# A minibinder against a Flavobacteriaceae polyketide cyclase family protein

The target is a polyketide cyclase / dehydrase and lipid transport protein from Flavobacteriaceae, or possibly one domain of it.

Target sequence: MTKLKAPLQLDQKIIINASVEEVWEVFNDQSLLTKWTQDVQNSKFDEKMASPGQLRRNECIVNGKKGTIETRCVDMKGKDRAEFIVERDSFGMTKMLVDMSFASELRKVSDEKTEFSMLSHYTPKNLLLKLMNPFIQKKMGKEVEIMLNGLKNYIEKGETNKLNPMNN

Starting binder: SLALLREIDRLDDLILDQAMKVFEYVDYMEPADKAEVKRLVDKGFDNADDAKREIAAQKEFLQYLMDLHAKVKAKWEAANN

Modelled complex:
Amino acid sequence: MTKLKAPLQLDQKIIINASVEEVWEVFNDQSLLTKWTQDVQNSKFDEKMASPGQLRRNECIVNGKKGTIETRCVDMKGKDRAEFIVERDSFGMTKMLVDMSFASELRKVSDEKTEFSMLSHYTPKNLLLKLMNPFIQKKMGKEVEIMLNGLKNYIEKGETNKLNPMNN
Amino acid sequence: SLALLREIDRLDDLILDQAMKVFEYVDYMEPADKAEVKRLVDKGFDNADDAKREIAAQKEFLQYLMDLHAKVKAKWEAANN
């Protein structure tokens, strides 16, 4: 039973050449968000590993603008699935998208190969935004794809995912 | 072909930015709150008629961007089929 209230909007998958255990450890280690994500510049949290009830506060730069996103883990099922709700943001996303939330799912393909899925959930707040949903999905989809590739490259190669730093 | 794809991406961003502007005005005009009229005045409108005209203009611009996006996308598809 999912804790996420909004309908599924995007289901994006990537293959990571690492074990389920390794992928899980990196994704849920809140101290590593600044390494593998493009947008998160700093993350504040009570515990290194995400768990139900924990709030994390991310300082982000999106399209050159600084802001904040606050996310709560609301469920975690072994190393298979974790669920998060976006409770507040300074970019206007939670004003426009009701019950904005996401889940991660890991499926073992082999001992050293994992399918990682990012599941994005939200309800556009009104008819205008519902009509705009294809544009919202396209933009969100591009941002999630960058994030997924960042996770993959960090795990497989140790590379950080920052715009316009030296890729060194 | 790459020029058209870049133009589509730019229009995607402009459309979302414009939709956010329109959404902000709609949020202010929810019923039964005269404080919202004061907010519009503080943003540089002398009266509700001026604010209504600006909201209508912003909606027309959003529609223009969506129409332009459709034309550019069709041109890109014709060039890449």

Every structure and effect described here is computed rather than measured.

## The first two binder helices

The F23→S/K34→F form of the binder is predicted to grip the target about as tightly as the starting design, which has no reliable placement on the target. In the mutant, S23 on helix 1 hydrogen bonds to target N126 and rests against target L129, while F34 on helix 2 finds no lasting partner. These contacts bring no clear advantage, and neither change is kept.

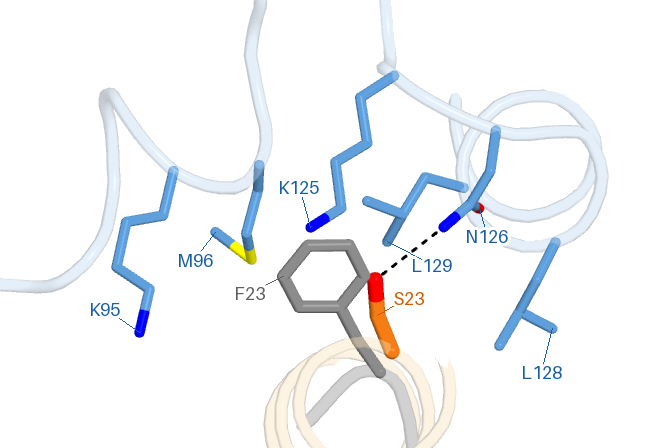
F23→S near target N126 and L129, with the old side chain in gray, the new one in orange and target residues in blue. In every panel, a dashed line is a polar contact in that particular model; the text goes by what most predictions agree on, which may be fewer bonds.

The next mutant is I15→V/L16→T, and it is modelled as a looser binder than the running best, still the starting design. Both helix 1 side chains become smaller, and one gains a hydroxyl group. Neither design settles into a dependable pose, so no contact explains the loss. The changes are dropped.

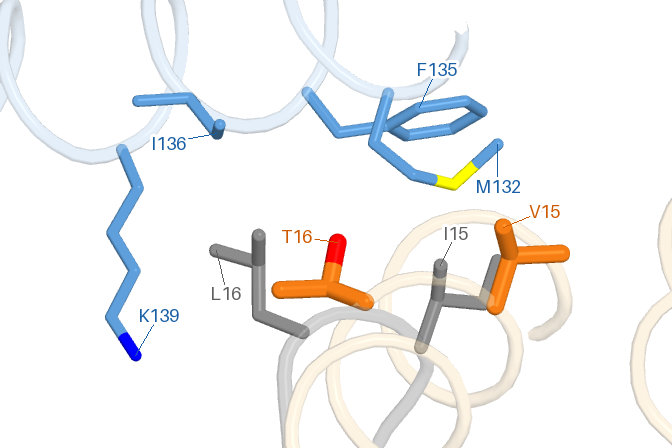
I15→V/L16→T near target M132, F135, I136 and K139.

Following D12→I, predicted affinity increases greatly over the running best. The binder now has a defined position, with I12 on helix 1 lying against target F135 and K138. Isoleucine probably has the nonpolar bulk and reach to cover both the aromatic ring and the hydrocarbon stem of the lysine, where a carboxylate would be costly to bury. This mutant becomes the running best.

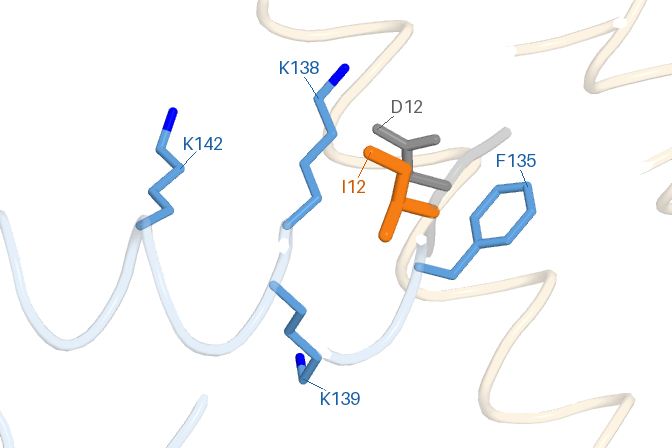
D12→I near target F135, K138, K139 and K142.

## Around target F135, K139 and M96

D13→A/V41→T pushes predicted binding sharply downward. In the running best, binder D13 forms a salt bridge with target K139, and V41 on helix 2 touches target M132, P134 and F135. Alanine removes the charge, threonine brings a hydroxyl into a nonpolar contact, and the mutant cannot be placed with confidence. Either change could be responsible, and both are discarded.

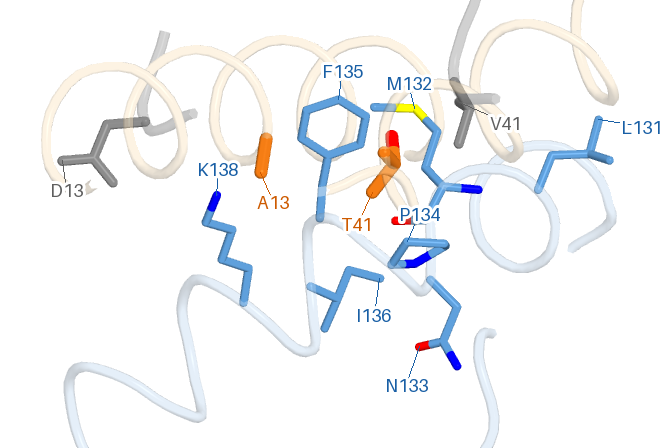
D13→A/V41→T laid onto the earlier design's pose, near target M132, P134, F135 and K138.

For F61→S, the computed verdict is a large loss. F61 reaches from binder helix 3 to target M132 and F135, and with serine there the pose becomes uncertain. A phenyl ring pairs well with methionine and with other rings, whereas a small polar side chain probably leaves a gap. F61 stays.

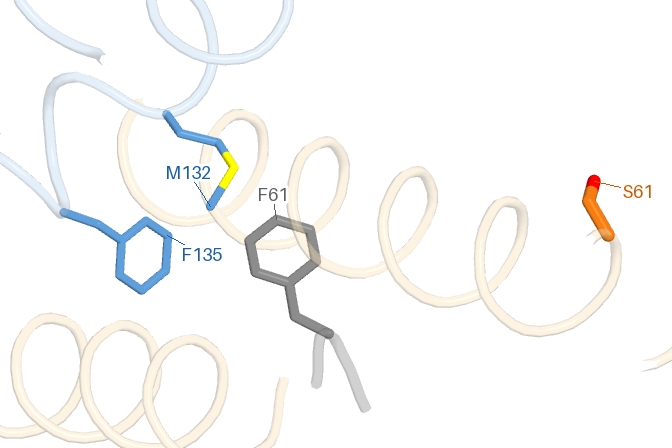
F61→S laid onto the earlier design's pose, beside target M132 and F135.

The M20→Q form is expected to hold the target far less tightly than the running best. This helix 1 position touches target M96 both before and after, so the contacts alone do not explain the drop. Glutamine is similar in length, but its polar amide may be a poor substitute in a pairing of two methionines. The change is rejected.

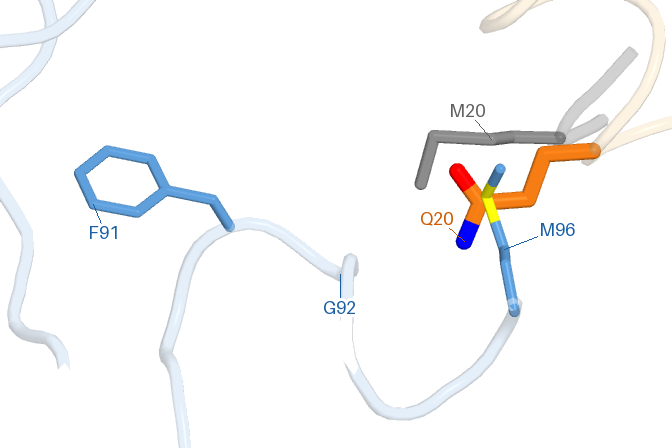
M20→Q near target F91, G92 and M96.

With I15→W, the result is a far looser binder in the prediction. Binder I15 sits against target F135, and the tryptophan mutant has no well-defined pose. Since both residues are hydrophobic, the likely difficulty is shape: the broad indole may not fit where isoleucine does. I15 is retained.

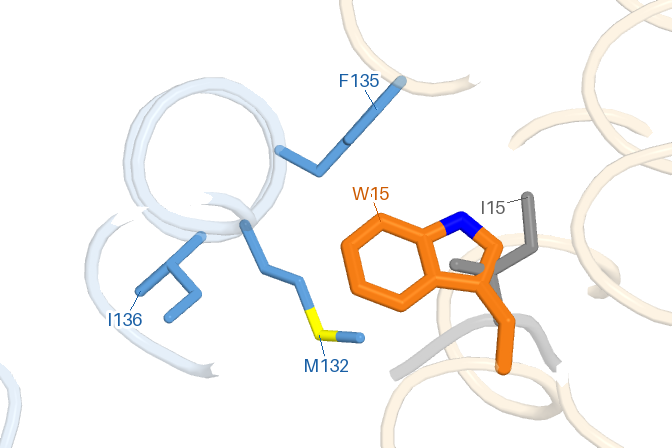
I15→W near target M132, F135 and I136.

Modelled affinity decreases steeply after L16→K. Binder L16 lies against target F135 and K139, and its replacement leaves the binder without a reliable position. Lysine plausibly both weakens the nonpolar cover of the ring and sets a positive charge beside that of target K139. The running best is unchanged.

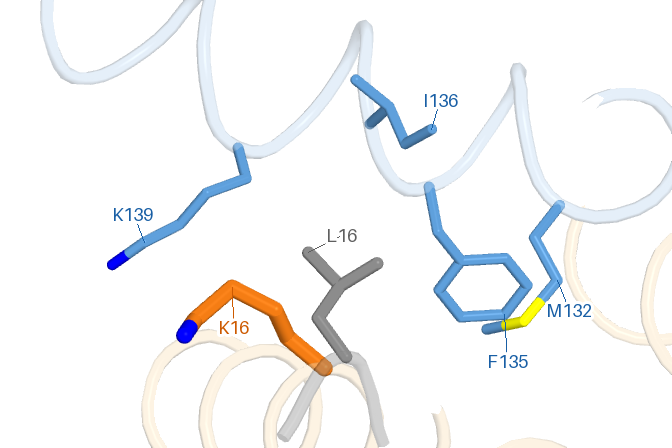
L16→K near target M132, F135, I136 and K139.

## Along binder helices 1 and 3

F23→N moves predicted binding upward. Binder F23 leans on target K125, N126 and L129, whereas N23 keeps the L129 contact and hydrogen bonds to N126, in a target loop. Binder V26 also gains a contact with target L128. A compact amide seems to suit this partly polar spot and may let helix 1 settle closer. Serine makes similar contacts in the first mutant without a gain, but that design lacks I12 and carries a second change. N23 joins I12 in the running best.

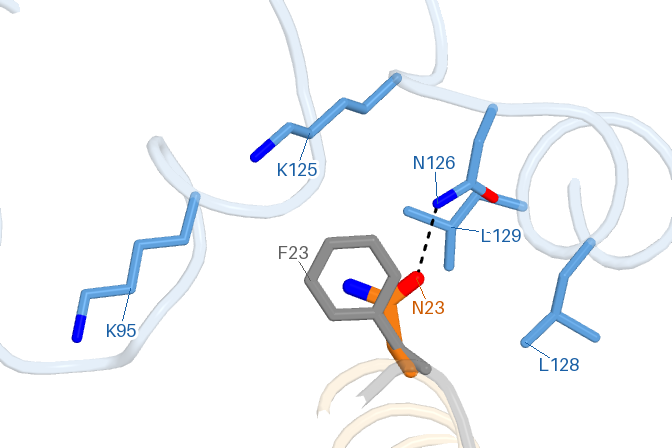
F23→N near target K125, N126, L128 and L129.

The predicted verdict on I12→D/V22→L is a heavy loss. Binder D12 still touches target K138 and forms a salt bridge with it, but gives up isoleucine's contact with target F135. Binder L22 meets target L128, as V22 does. The pose shifts, separating binder M29 and V37 from target L128, and binder K34 from target L127. The earlier gain from D12→I suggests that the reversal is costly despite the salt bridge, though L22 may contribute. Neither change is kept.

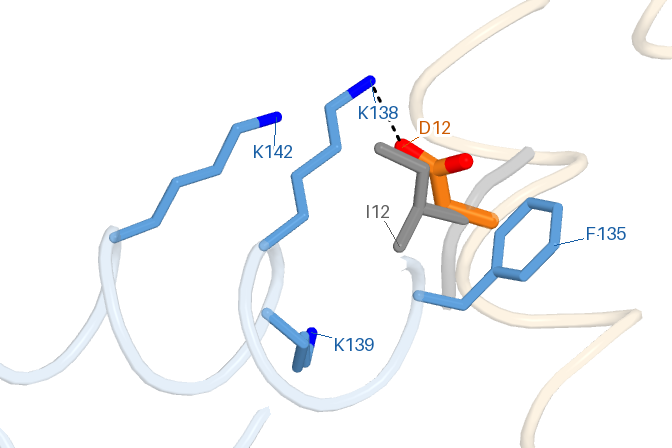
I12→D near target F135, K138, K139 and K142.

The M66→K form is predicted to grip about as tightly as the running best. Neither side chain at this helix 3 position makes a persistent contact with the target, which probably explains why a new charge matters so little. The change is not carried forward.

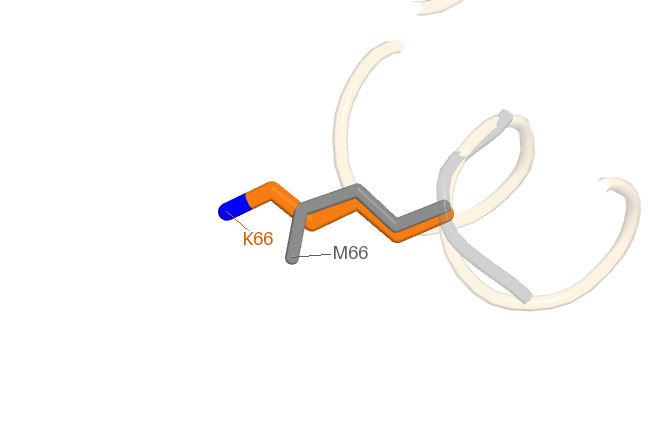
M66→K, with no target residue close enough to be drawn.

## The binder loops and the patch beside target K138

The change under evaluation next is F45→L, which gives a far looser predicted binder than the running best. F45, in a binder loop, lies against target P134 and F135, and with leucine no dependable pose remains. Aromatic rings stack well on both proline and phenylalanine, and leucine may fall short because it lacks that flat face. F45 stays.

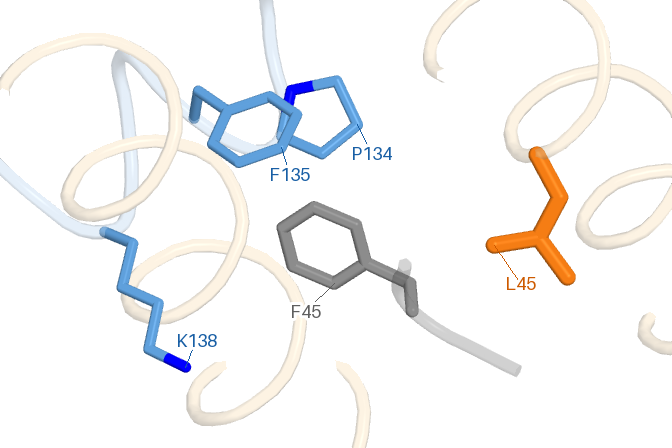
F45→L laid onto the earlier design's pose, near target P134, F135 and K138.

Following I12→V, computed affinity falls far below that of the running best. Valine still touches target F135 and K138, but the binder shifts. Its L62 and M66 now meet target M132 and its H69 meets target F135, while its V26 and M29 leave target L128 and its K34 leaves target L127. The loss of one methylene group appears enough to favor a poorer arrangement, for which the new helix 3 contacts do not compensate. I12 is retained.

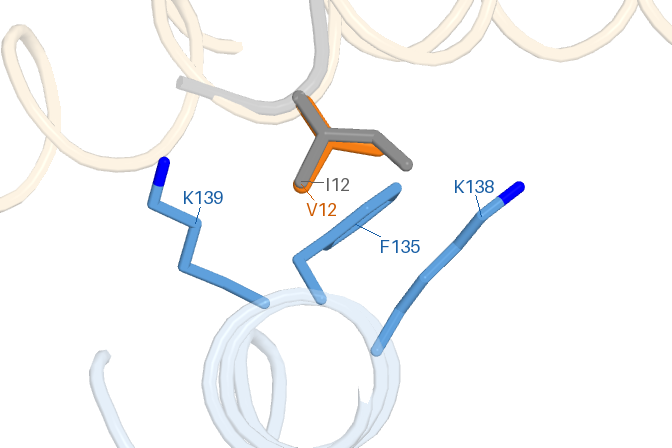
I12→V near target F135, K138 and K139.

F45→R drives expected binding strongly downward. The binder loses the ring that covers target P134 and F135, and its placement becomes uncertain. Arginine has a flat end group, but its charge probably suits neither this nonpolar patch nor nearby target K138. The change is dropped.

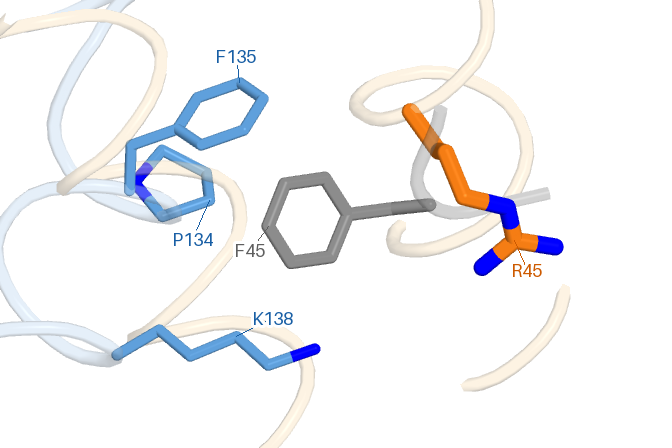
F45→R laid onto the earlier design's pose, near target P134, F135 and K138.

For F45→M, the modelled verdict is a large loss. Methionine is nonpolar and flexible, yet it yields no reliable pose when it replaces the ring against target P134 and F135. Taken with leucine and arginine, this suggests a need for phenylalanine's rigid, uncharged face. The running best keeps F45.

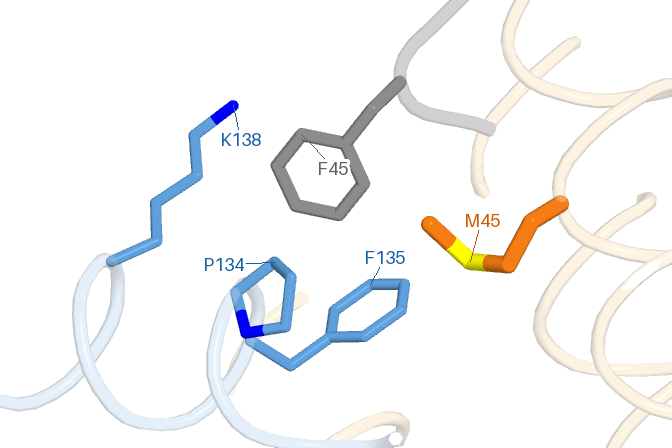
F45→M laid onto the earlier design's pose, near target P134, F135 and K138.

## Around target L127, L128 and L131

The M29→Y form is predicted to grip the target much less tightly. M29, in the loop after binder helix 1, touches target L128, while the tyrosine mutant cannot be positioned with confidence. A pliable methionine may mould itself to the leucine in a way that a stiff, hydroxyl-tipped ring cannot. The change is discarded.

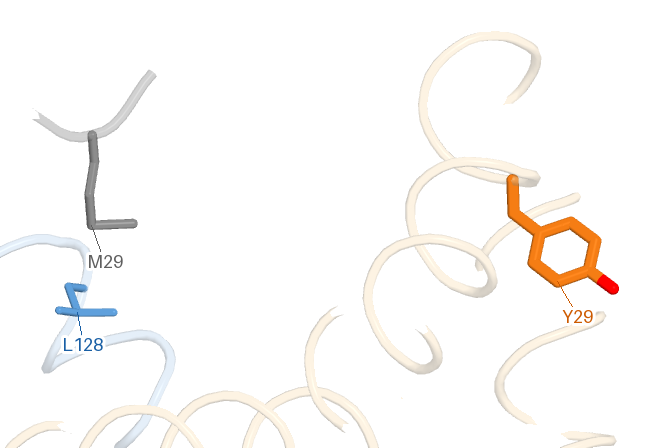
M29→Y laid onto the earlier design's pose, beside target L128.

With D13→N/K34→F, the result is modelled as a tighter binder than the running best. Binder position 13 trades its salt bridge with target K139 for a hydrogen bond to the same residue. On helix 2, K34 touches only target L127, whereas F34 spans target L127, L128 and L131. Wider cover of these leucines is a plausible source of the gain, but neither change is tested alone. F34 has no lasting contact in the first mutant, so its role seems to depend on the rest of the interface. Both changes are kept.

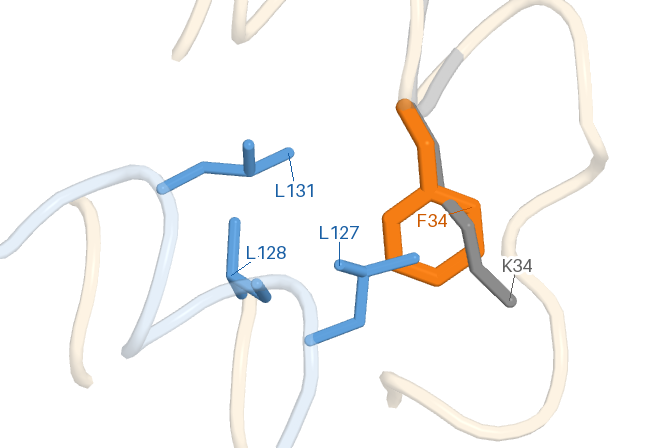
K34→F near target L127, L128 and L131.

## The whole interface

The best design overall carries D12→I/D13→N/F23→N/K34→F. It has a confidently modelled interface and is predicted to bind far better than the starting design.

Final binder: SLALLREIDRLINLILDQAMKVNEYVDYMEPADFAEVKRLVDKGFDNADDAKREIAAQKEFLQYLMDLHAKVKAKWEAANN

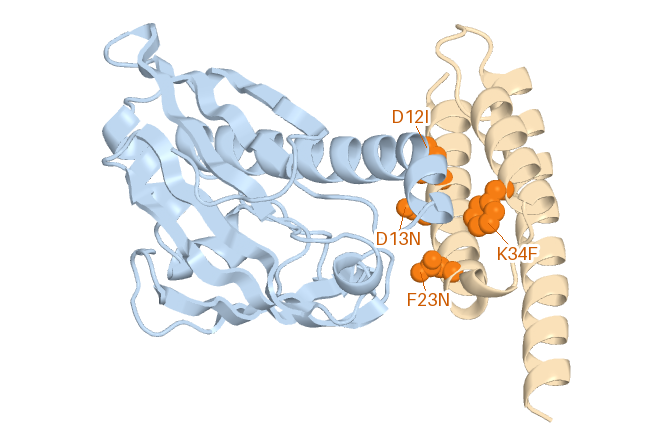
The final complex, with the target in pale blue, the binder in pale orange and the side chains that differ from the start as orange spheres.

The predictions favor a binder that surrounds target F135 with closely fitted nonpolar side chains. These are isoleucine at binder positions 12 and 15, leucine at 16 and phenylalanine at 45 and 61, with V41 alongside. They also favor methionine at 20, against target M96, and at 29, against target L128. Binder V22, V26, F34 and V37 join M29 in covering the target's leucine patch.

Polar partners complete the modelled interface. Asparagine is favored over phenylalanine at binder position 23, facing target N126. Binder N13 hydrogen bonds to target K139, and binder E54, which is never varied, forms a salt bridge with target K138.

The predictions argue against aspartate at binder position 12, lysine at 16 and arginine at 45, and against polar replacements at 20 and 61. Hydrophobicity alone is not enough, since valine at 12, leucine or methionine at 45, and large rings at 15 or 29 all weaken predicted binding greatly. At these positions, the favored side chain matches its patch of the target in size and shape as well as in chemistry.